# A nanobody against the S1 domain of exoribonuclease 2

How does a binder grip a surface made largely of strands, where exposed backbone, hydrophobic side chains and charges of both signs lie close together? Each polar group it buries gives up water and needs a new partner. Our target, the S1 motif domain of exoribonuclease 2 from Buchnera aphidicola subsp. Baizongia pistaciae, poses this problem. Every structure and every effect on binding described here comes from computation rather than experiment.

Target sequence: KNSFNAEIIDVFRSGIRVRSLKNGANIFIPSSFLHNIRNELLCHQDQGIVYINDKKMYSVSDIIQVKLINIRTQTRNLIGKPV

Starting nanobody: EVQLQASGGGFVQPGGSLRLSCAASGYIFSHYAVGWFRQAPGKEREFVSAILGGDDPLTYYADSVKGRFTISRDNSKNTVYLQMNSLRAEDTATYYCAPGGGISALRAGEPSGYWGQGTQVTVSS

The predicted pose of the binder on its target:
């Protein structure tokens, strides 16, 4: 219900960073929320592309729908997942 | 792995309507954006429409079909639809659907997954 559109701005081996189109917030999506079988997933940081089974599935500049999962108050990190 | 299958094509007169379906197998369909593309004989495949994944998805249309075509999705049926109204002879083509993680690559004509089987749409008197 509380989902929003976000632009992928970075790809890391551990996941992706997105920026909310609603309010500009940066949100991290761990790689495990992008795909549930780890050896099928490759987050290629230099290319800005996430591959699943050797197919490009996410890339920098893509717009995806996400929802917030939790907020880590010590570091103020926002964690989300694709819906 | 996600496989998409397009269906619903046929013969129709100008001004007519058709609804195409793009059905998926796979456990992560609701997160994928889906694009419709078409290719007429002797032409390059071109972007038609795309719908973002999720519950309240953004939609996009090529200028040539805006106002006439409507894309929608039913995630409970793992299906994306393309409702085509006010069809013209220029809409004659093989129509394909393909997945992406987001909308930008689809709009650029660069889907991420496998091209599914196409479905022929023929608009003729």

Numbering runs sequentially along each chain, without an antibody scheme. Mutations are always in the binder, and each variant is built on and compared with the working design, the best so far.

## CDR1 and CDR3

Q: What happens when Y27R and Y32W in CDR1 join S104R and Y114D in CDR3?

A: The variant outperforms the start in silico and becomes the working design, with all four mutations. R27 trades tyrosine's hydrogen bond and packing with target N36 for a salt bridge to target E40. W32 rests on target M57, as Y32 does. R104 keeps serine's hydrogen bonds to target S61 and D62, lies along D62 and I63, and reaches a salt bridge with E7. D114 turns a packing contact with target K55 into a charge pair.

Elsewhere, the backbone of binder I103 gains a hydrogen bond to target D62, while binder L52 and S112 lose their packing against target I63 and K56, respectively. Matching charges plausibly helps, but this variant cannot apportion the credit.

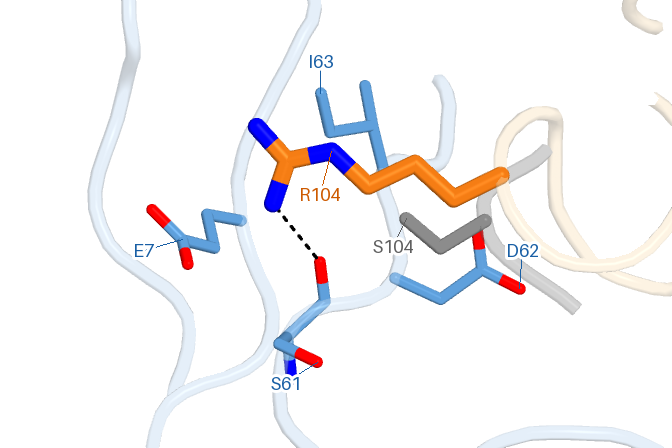
S104R beside target E7, S61, D62 and I63, with the old side chain gray, the new one orange and the target's residues blue. The close-ups each come from a single predicted structure, whose polar contacts are dashed; the text follows the consensus of the predictions, so the two can differ.

## The loops facing target M57, Q65 and V83

Q: How do S30E in CDR1, L52Y and D55N in CDR2, and S112R in CDR3 fare together?

A: They rank far lower, and the complex has no reliable predicted arrangement. In the working design, S30 grazes target V83, L52 skims N5, I63 and Q65, D55 has no lasting partner, and S112 sits against target M57. New charge or bulk may fit these spots poorly, but no single mutation can be blamed.

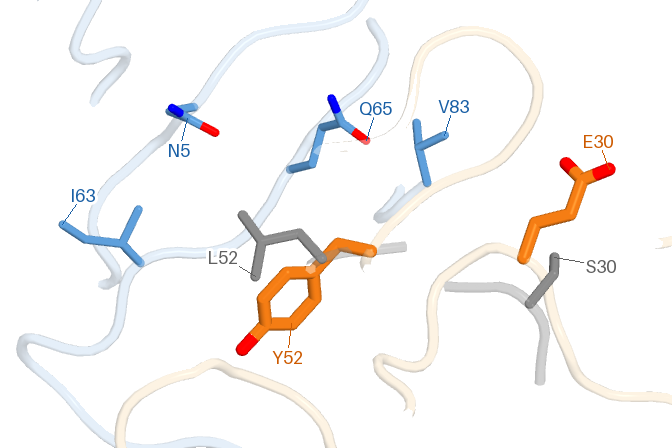
L52Y and S30E, with target N5, I63, Q65 and V83.

Q: What about S30Y alone?

A: It is expected to reduce affinity. Tyrosine only brushes target V83, just as serine does, so the ring adds no real grip. The contacts do not explain the loss.

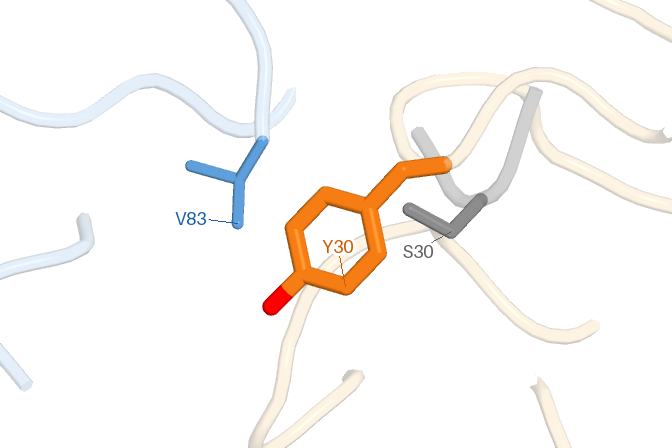
S30Y beside target V83.

Q: What does G53I do in CDR2?

A: This variant underperforms in silico, and its placement becomes uncertain. G53 lies at the edge of contact with target Q65 and V83. A branched side chain may lack room there, or restrict a bend that glycine allows.

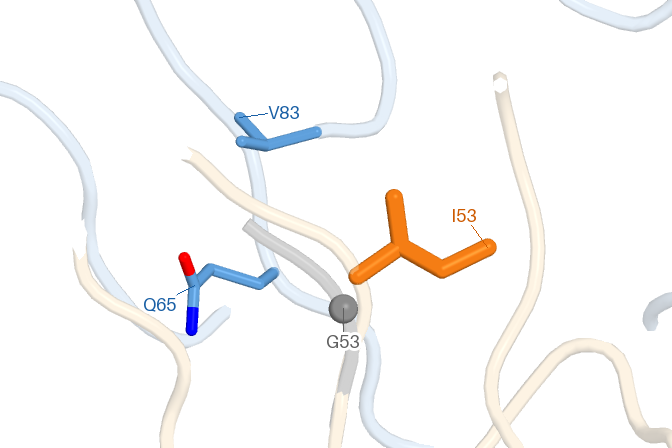
G53I with target Q65 and V83.

Q: And G100D, in CDR3?

A: It ranks much lower, with no dependable model of the complex. G100 lightly contacts target M57. Aspartate would bring a charge near that nonpolar side chain and not far from target D62, and either could be costly.

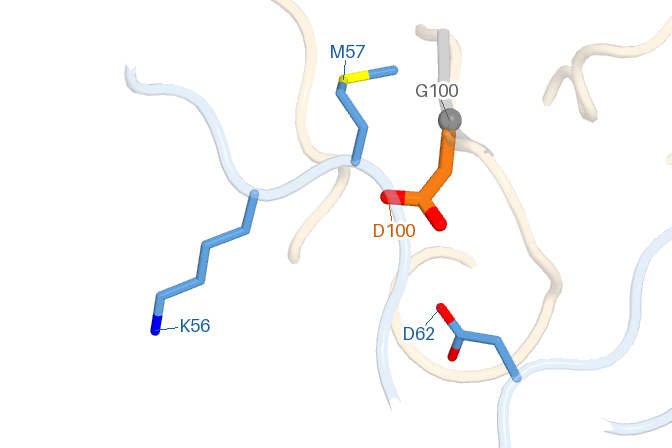
G100D with target K56, M57 and D62.

Q: Suppose CDR2 takes L52P, G54L, D55N and D56G at once?

A: A large drop in affinity is predicted, and the binder finds no settled position. Beforehand, G54 shares a backbone hydrogen bond with target V83 and the backbone of D56 bonds to target Q65, while L52 and D55 contribute little direct contact. Adding a proline and relocating a glycine could reshape the loop that presents those bonds.

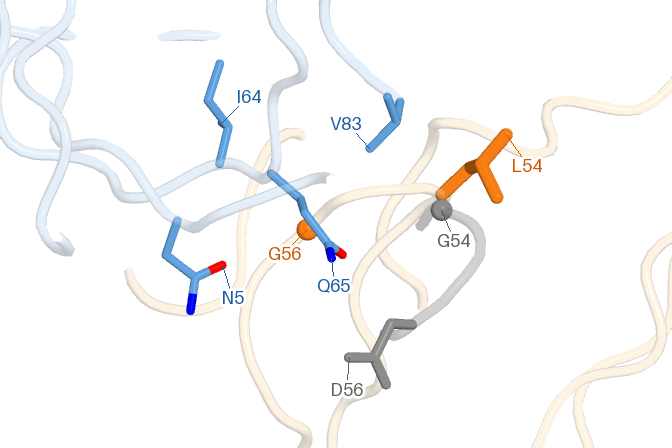
G54L and D56G, with the variant laid onto the earlier design's pose, near target N5, I64, Q65 and V83.

Q: What follows from D55Q by itself?

A: The ranking is essentially unchanged, so D55 stays. Aspartate has no stable partner, and glutamine merely grazes target Q65. The charge at this position seems to matter little.

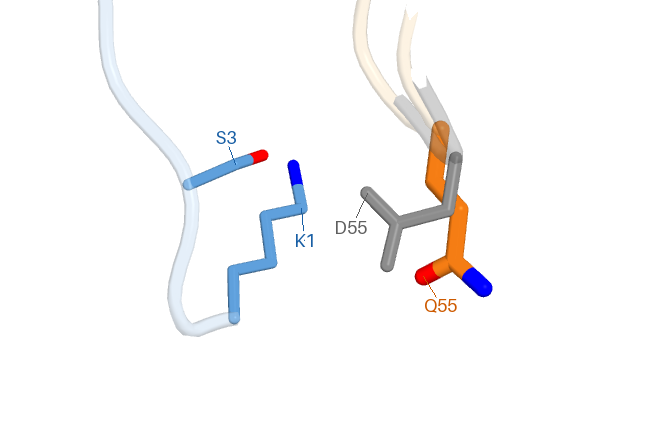
D55Q with target K1 and S3.

## CDR3 along target residues 61 to 63

Q: How does the isomer swap I103L turn out?

A: It ranks lower. Both residues use their backbone to hydrogen-bond with target D62 and the backbone of I63, but only isoleucine also nestles against I63. A new backbone bond from binder G53 to target Q65 does not compensate. Isoleucine branches closer to the backbone, which probably suits this strand-like pairing.

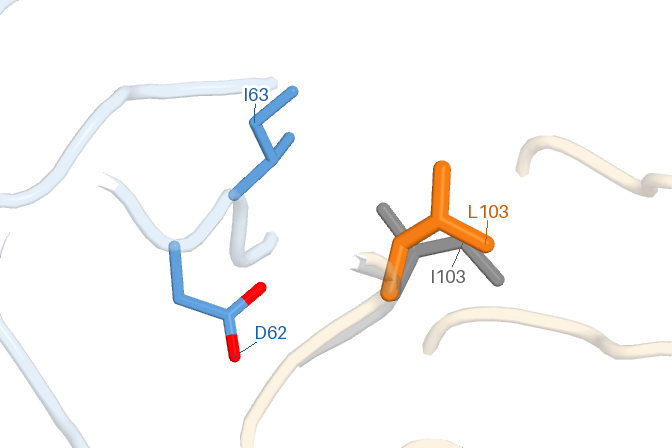
I103L with target D62 and I63.

Q: And I103H at the same position?

A: Histidine underperforms by a wide margin in silico, leaving the binding mode unresolved. A flat, polar ring is presumably a poor substitute for isoleucine against the hydrocarbon of target I63. With the leucine result, this suggests that both shape and hydrophobicity count.

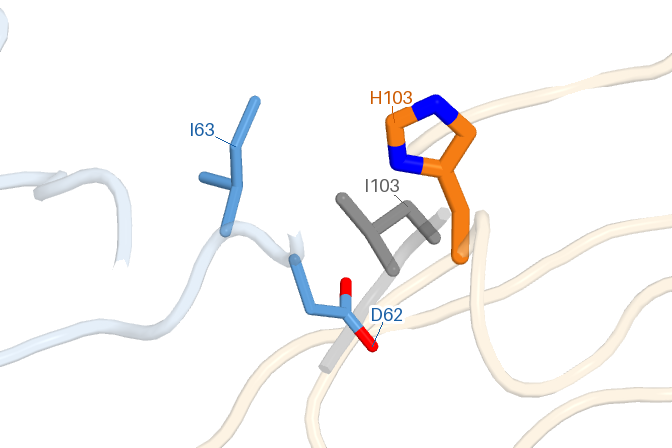
I103H, with the variant laid onto the earlier design's pose, beside target D62 and I63.

Q: What does R104K do?

A: It is expected to reduce affinity. Lysine retains the hydrogen bonds to target S61 and D62 and the packing along D62 and I63, but loses the salt bridge to E7. Positive charge alone is apparently insufficient, and arginine's longer reach and broad guanidinium group likely make the difference.

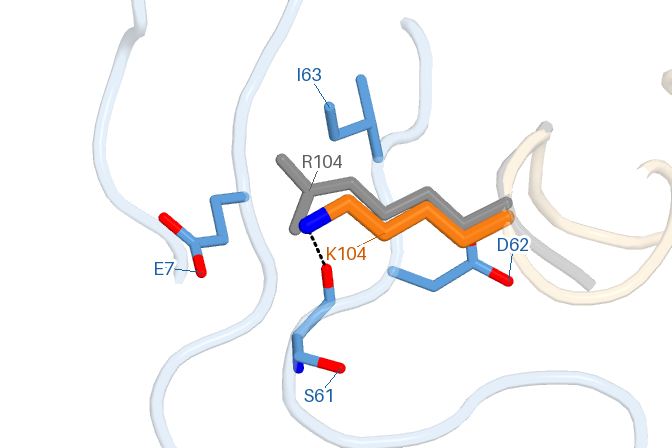
R104K with target E7, S61, D62 and I63.

Q: Where do L52S and P57V in CDR2, combined with R104S and S112Y in CDR3, leave us?

A: The combination ranks lower. S52 and V57 lose the light contacts of their predecessors around target Q65. S104 replaces arginine's whole network with a hydrogen bond to the backbone of target I63, and binder I103 loses its bond to target D62 and its packing against I63. Y112 does gain: it still meets target M57, now also lies against target I52 and K55, and bonds to the backbone of that I52. Losses along the strand seem to outweigh this, though Y112 is not tested alone.

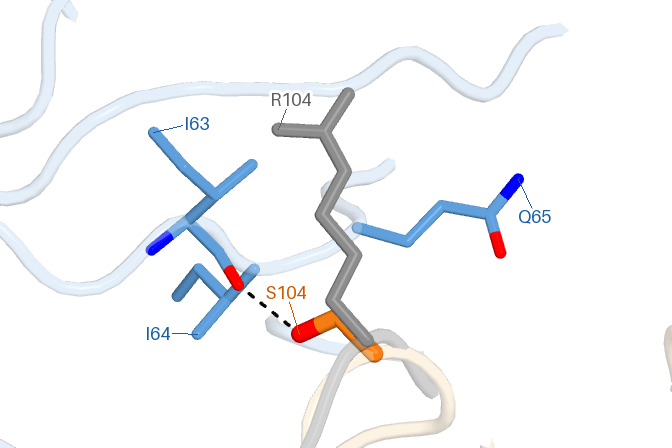
R104S, with the old binder laid onto the new pose, near target I63, I64 and Q65.

## CDR1 and CDR2 at the flanks

Q: What is the effect of H31V in CDR1?

A: It underperforms in silico. H31 lies against target P82 and V83 and shares a backbone hydrogen bond with V83. Valine barely reaches either residue and loses the bond, and binder S112 also slips off target M57. The histidine ring probably covers the target's C-terminal end better than a short branch can.

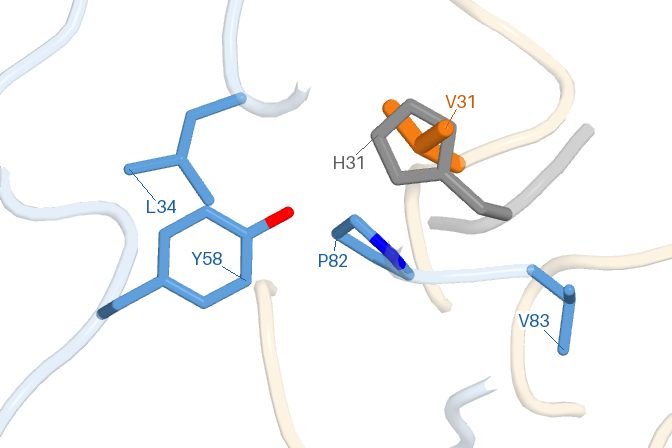
H31V with target L34, Y58, P82 and V83.

Q: How does L58I, in CDR2, compare?

A: It is expected to enhance affinity, and I58 enters the working design. Leucine rests against target N5, whereas isoleucine only skims N5 and Q65, so the contacts do not account for the gain. Beta branching might steady the local backbone, but that is conjecture.

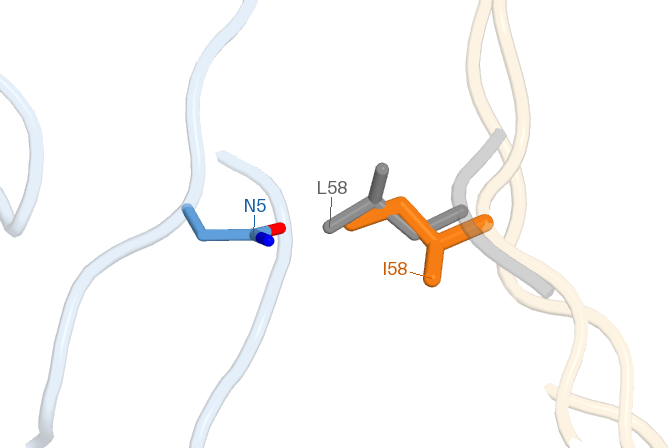
L58I beside target N5.

## CDR2 and CDR3 around target residues 61 to 65

Q: What happens with R104S on its own?

A: It ranks far lower, and no convincing complex emerges. Serine cannot span the distance to target E7 or lie along D62 and I63 as arginine does. This variant isolates one of the first four mutations, and with R104K it argues that the arginine matters in its own right.

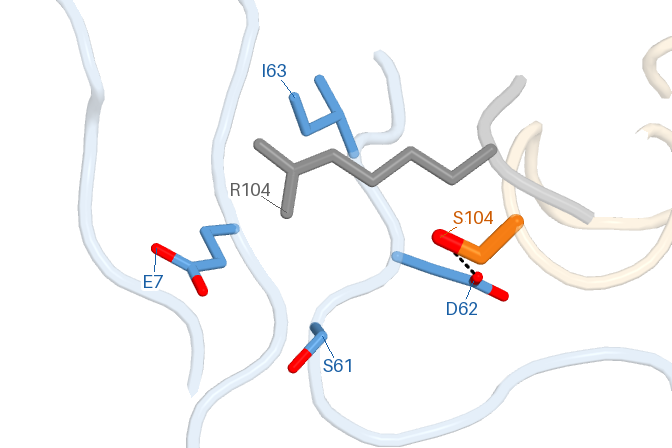
R104S with target E7, S61, D62 and I63.

Q: What about G102L in CDR3?

A: Predicted affinity falls sharply, and the binder's position is left undefined. G102 sits close to target M57, D62, I63 and I64 while touching each only lightly. That might be a cavity to fill or a passage with no spare room, and the result suggests the latter.

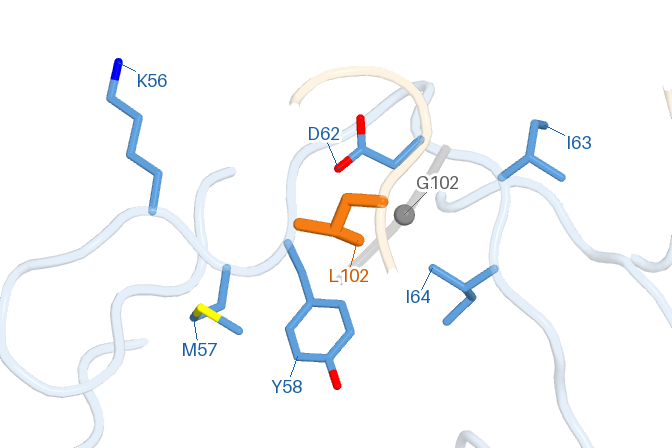
G102L with target K56, M57, Y58, D62, I63 and I64.

Q: How does L52S fare alone?

A: It underperforms heavily in silico, without a trustworthy placement. In the current working design, L52 leans on target Q65, and serine probably offers too little surface to do so. The earlier combination containing both L52S and R104S suffers less against its own parent, a reminder that effects depend on context and do not simply add.

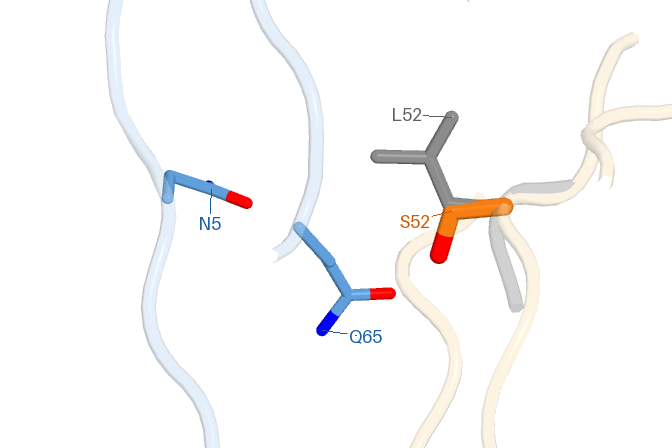
L52S, with the variant laid onto the earlier design's pose, near target N5 and Q65.

Q: What comes of H31G and W32Y in CDR1, I58L in CDR2 and G101P in CDR3?

A: Together they rank much lower, and the modelled complex is unreliable. H31G removes the ring lying against target P82 and V83, W32Y shrinks the one against target M57, and I58L undoes an earlier gain. G101P stiffens the backbone where it hydrogen-bonds with target M57. Any of these could contribute.

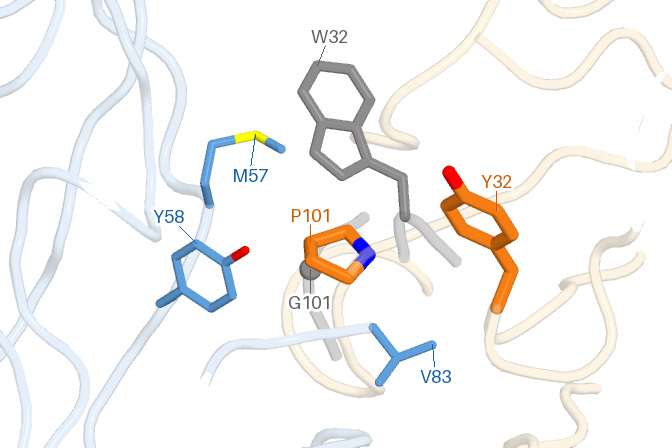
G101P and W32Y, with target M57, Y58 and V83.

Q: What does G102S do?

A: A steep reduction in affinity is expected, with no well-defined binding mode. Even a small side chain seems unwelcome where glycine passes target D62, I63 and I64. Since serine and leucine both fare poorly, tight space or a backbone conformation peculiar to glycine is the likely cause.

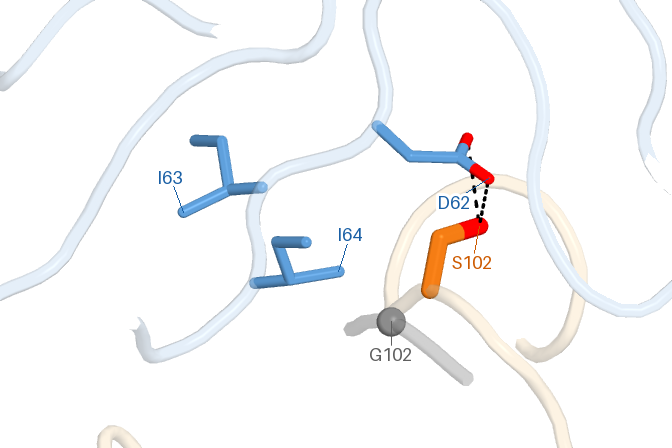
G102S with target D62, I63 and I64.

Q: And what about L52F?

A: It ranks far higher and becomes the working design. Phenylalanine keeps leucine's contact with target Q65 and extends it to I64. Binder framework residue Y60 gains a hydrogen bond to target N5, while the backbone bond between binder G101 and target M57 disappears. A broad nonpolar ring plausibly fills this spot better than leucine or serine. Tyrosine appears here only with other mutations, so the earlier loss cannot be pinned on its hydroxyl.

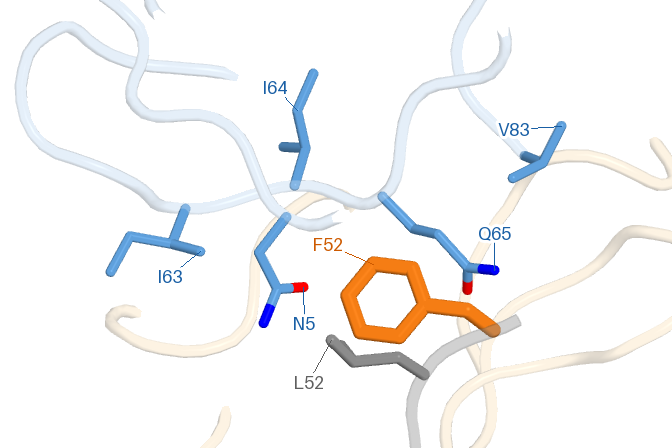
L52F with target N5, I63, I64, Q65 and V83.

## The whole interface

The best design overall carries Y27R, Y32W, L52F, L58I, S104R and Y114D. It ranks far higher than the start, and its interface is predicted with confidence.

Final nanobody: EVQLQASGGGFVQPGGSLRLSCAASGRIFSHWAVGWFRQAPGKEREFVSAIFGGDDPITYYADSVKGRFTISRDNSKNTVYLQMNSLRAEDTATYYCAPGGGIRALRAGEPSGDWGQGTQVTVSS

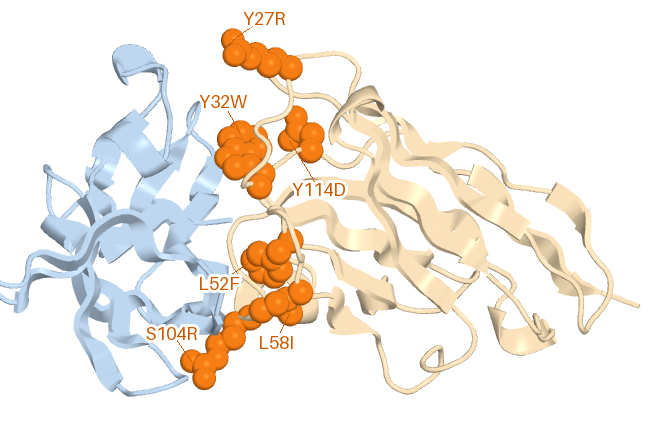
The final complex, with the target pale blue, the binder pale orange and side chains that differ from the start as orange spheres.

What, then, does this target want? The predictions favor a binder that follows the strand from target S61 to Q65. In CDR3, the backbone of residues 103 to 105 hydrogen-bonds with target D62, a beta-branched isoleucine at 103 fits against target I63, and an arginine at 104 reaches target E7. In CDR2, they favor phenylalanine at 52 against target I64 and Q65, and isoleucine at 58, which in the final model also packs and bonds with Q65. Binder Y60 adds its bond to target N5.

Around this core, H31 covers target P82 and V83 and bonds to the backbone of L34, while F29 meets target H35. W32 lies against target I52 and M57, S112 contacts target K56 and M57, and D114 pairs with target K55. The separate worth of W32, D114 and R27 is untested, and the salt bridge from R27 is absent from the final model.

The predictions disfavor replacing the binder's glycines at 53, 100 and especially 102, shrinking the side chains at 31, 52 or 104, swapping I103 for leucine or histidine, and putting tyrosine at 30. A lightly touching residue is not necessarily an invitation to add bulk: here that pays at position 52, while the glycines tested singly are best left as they are.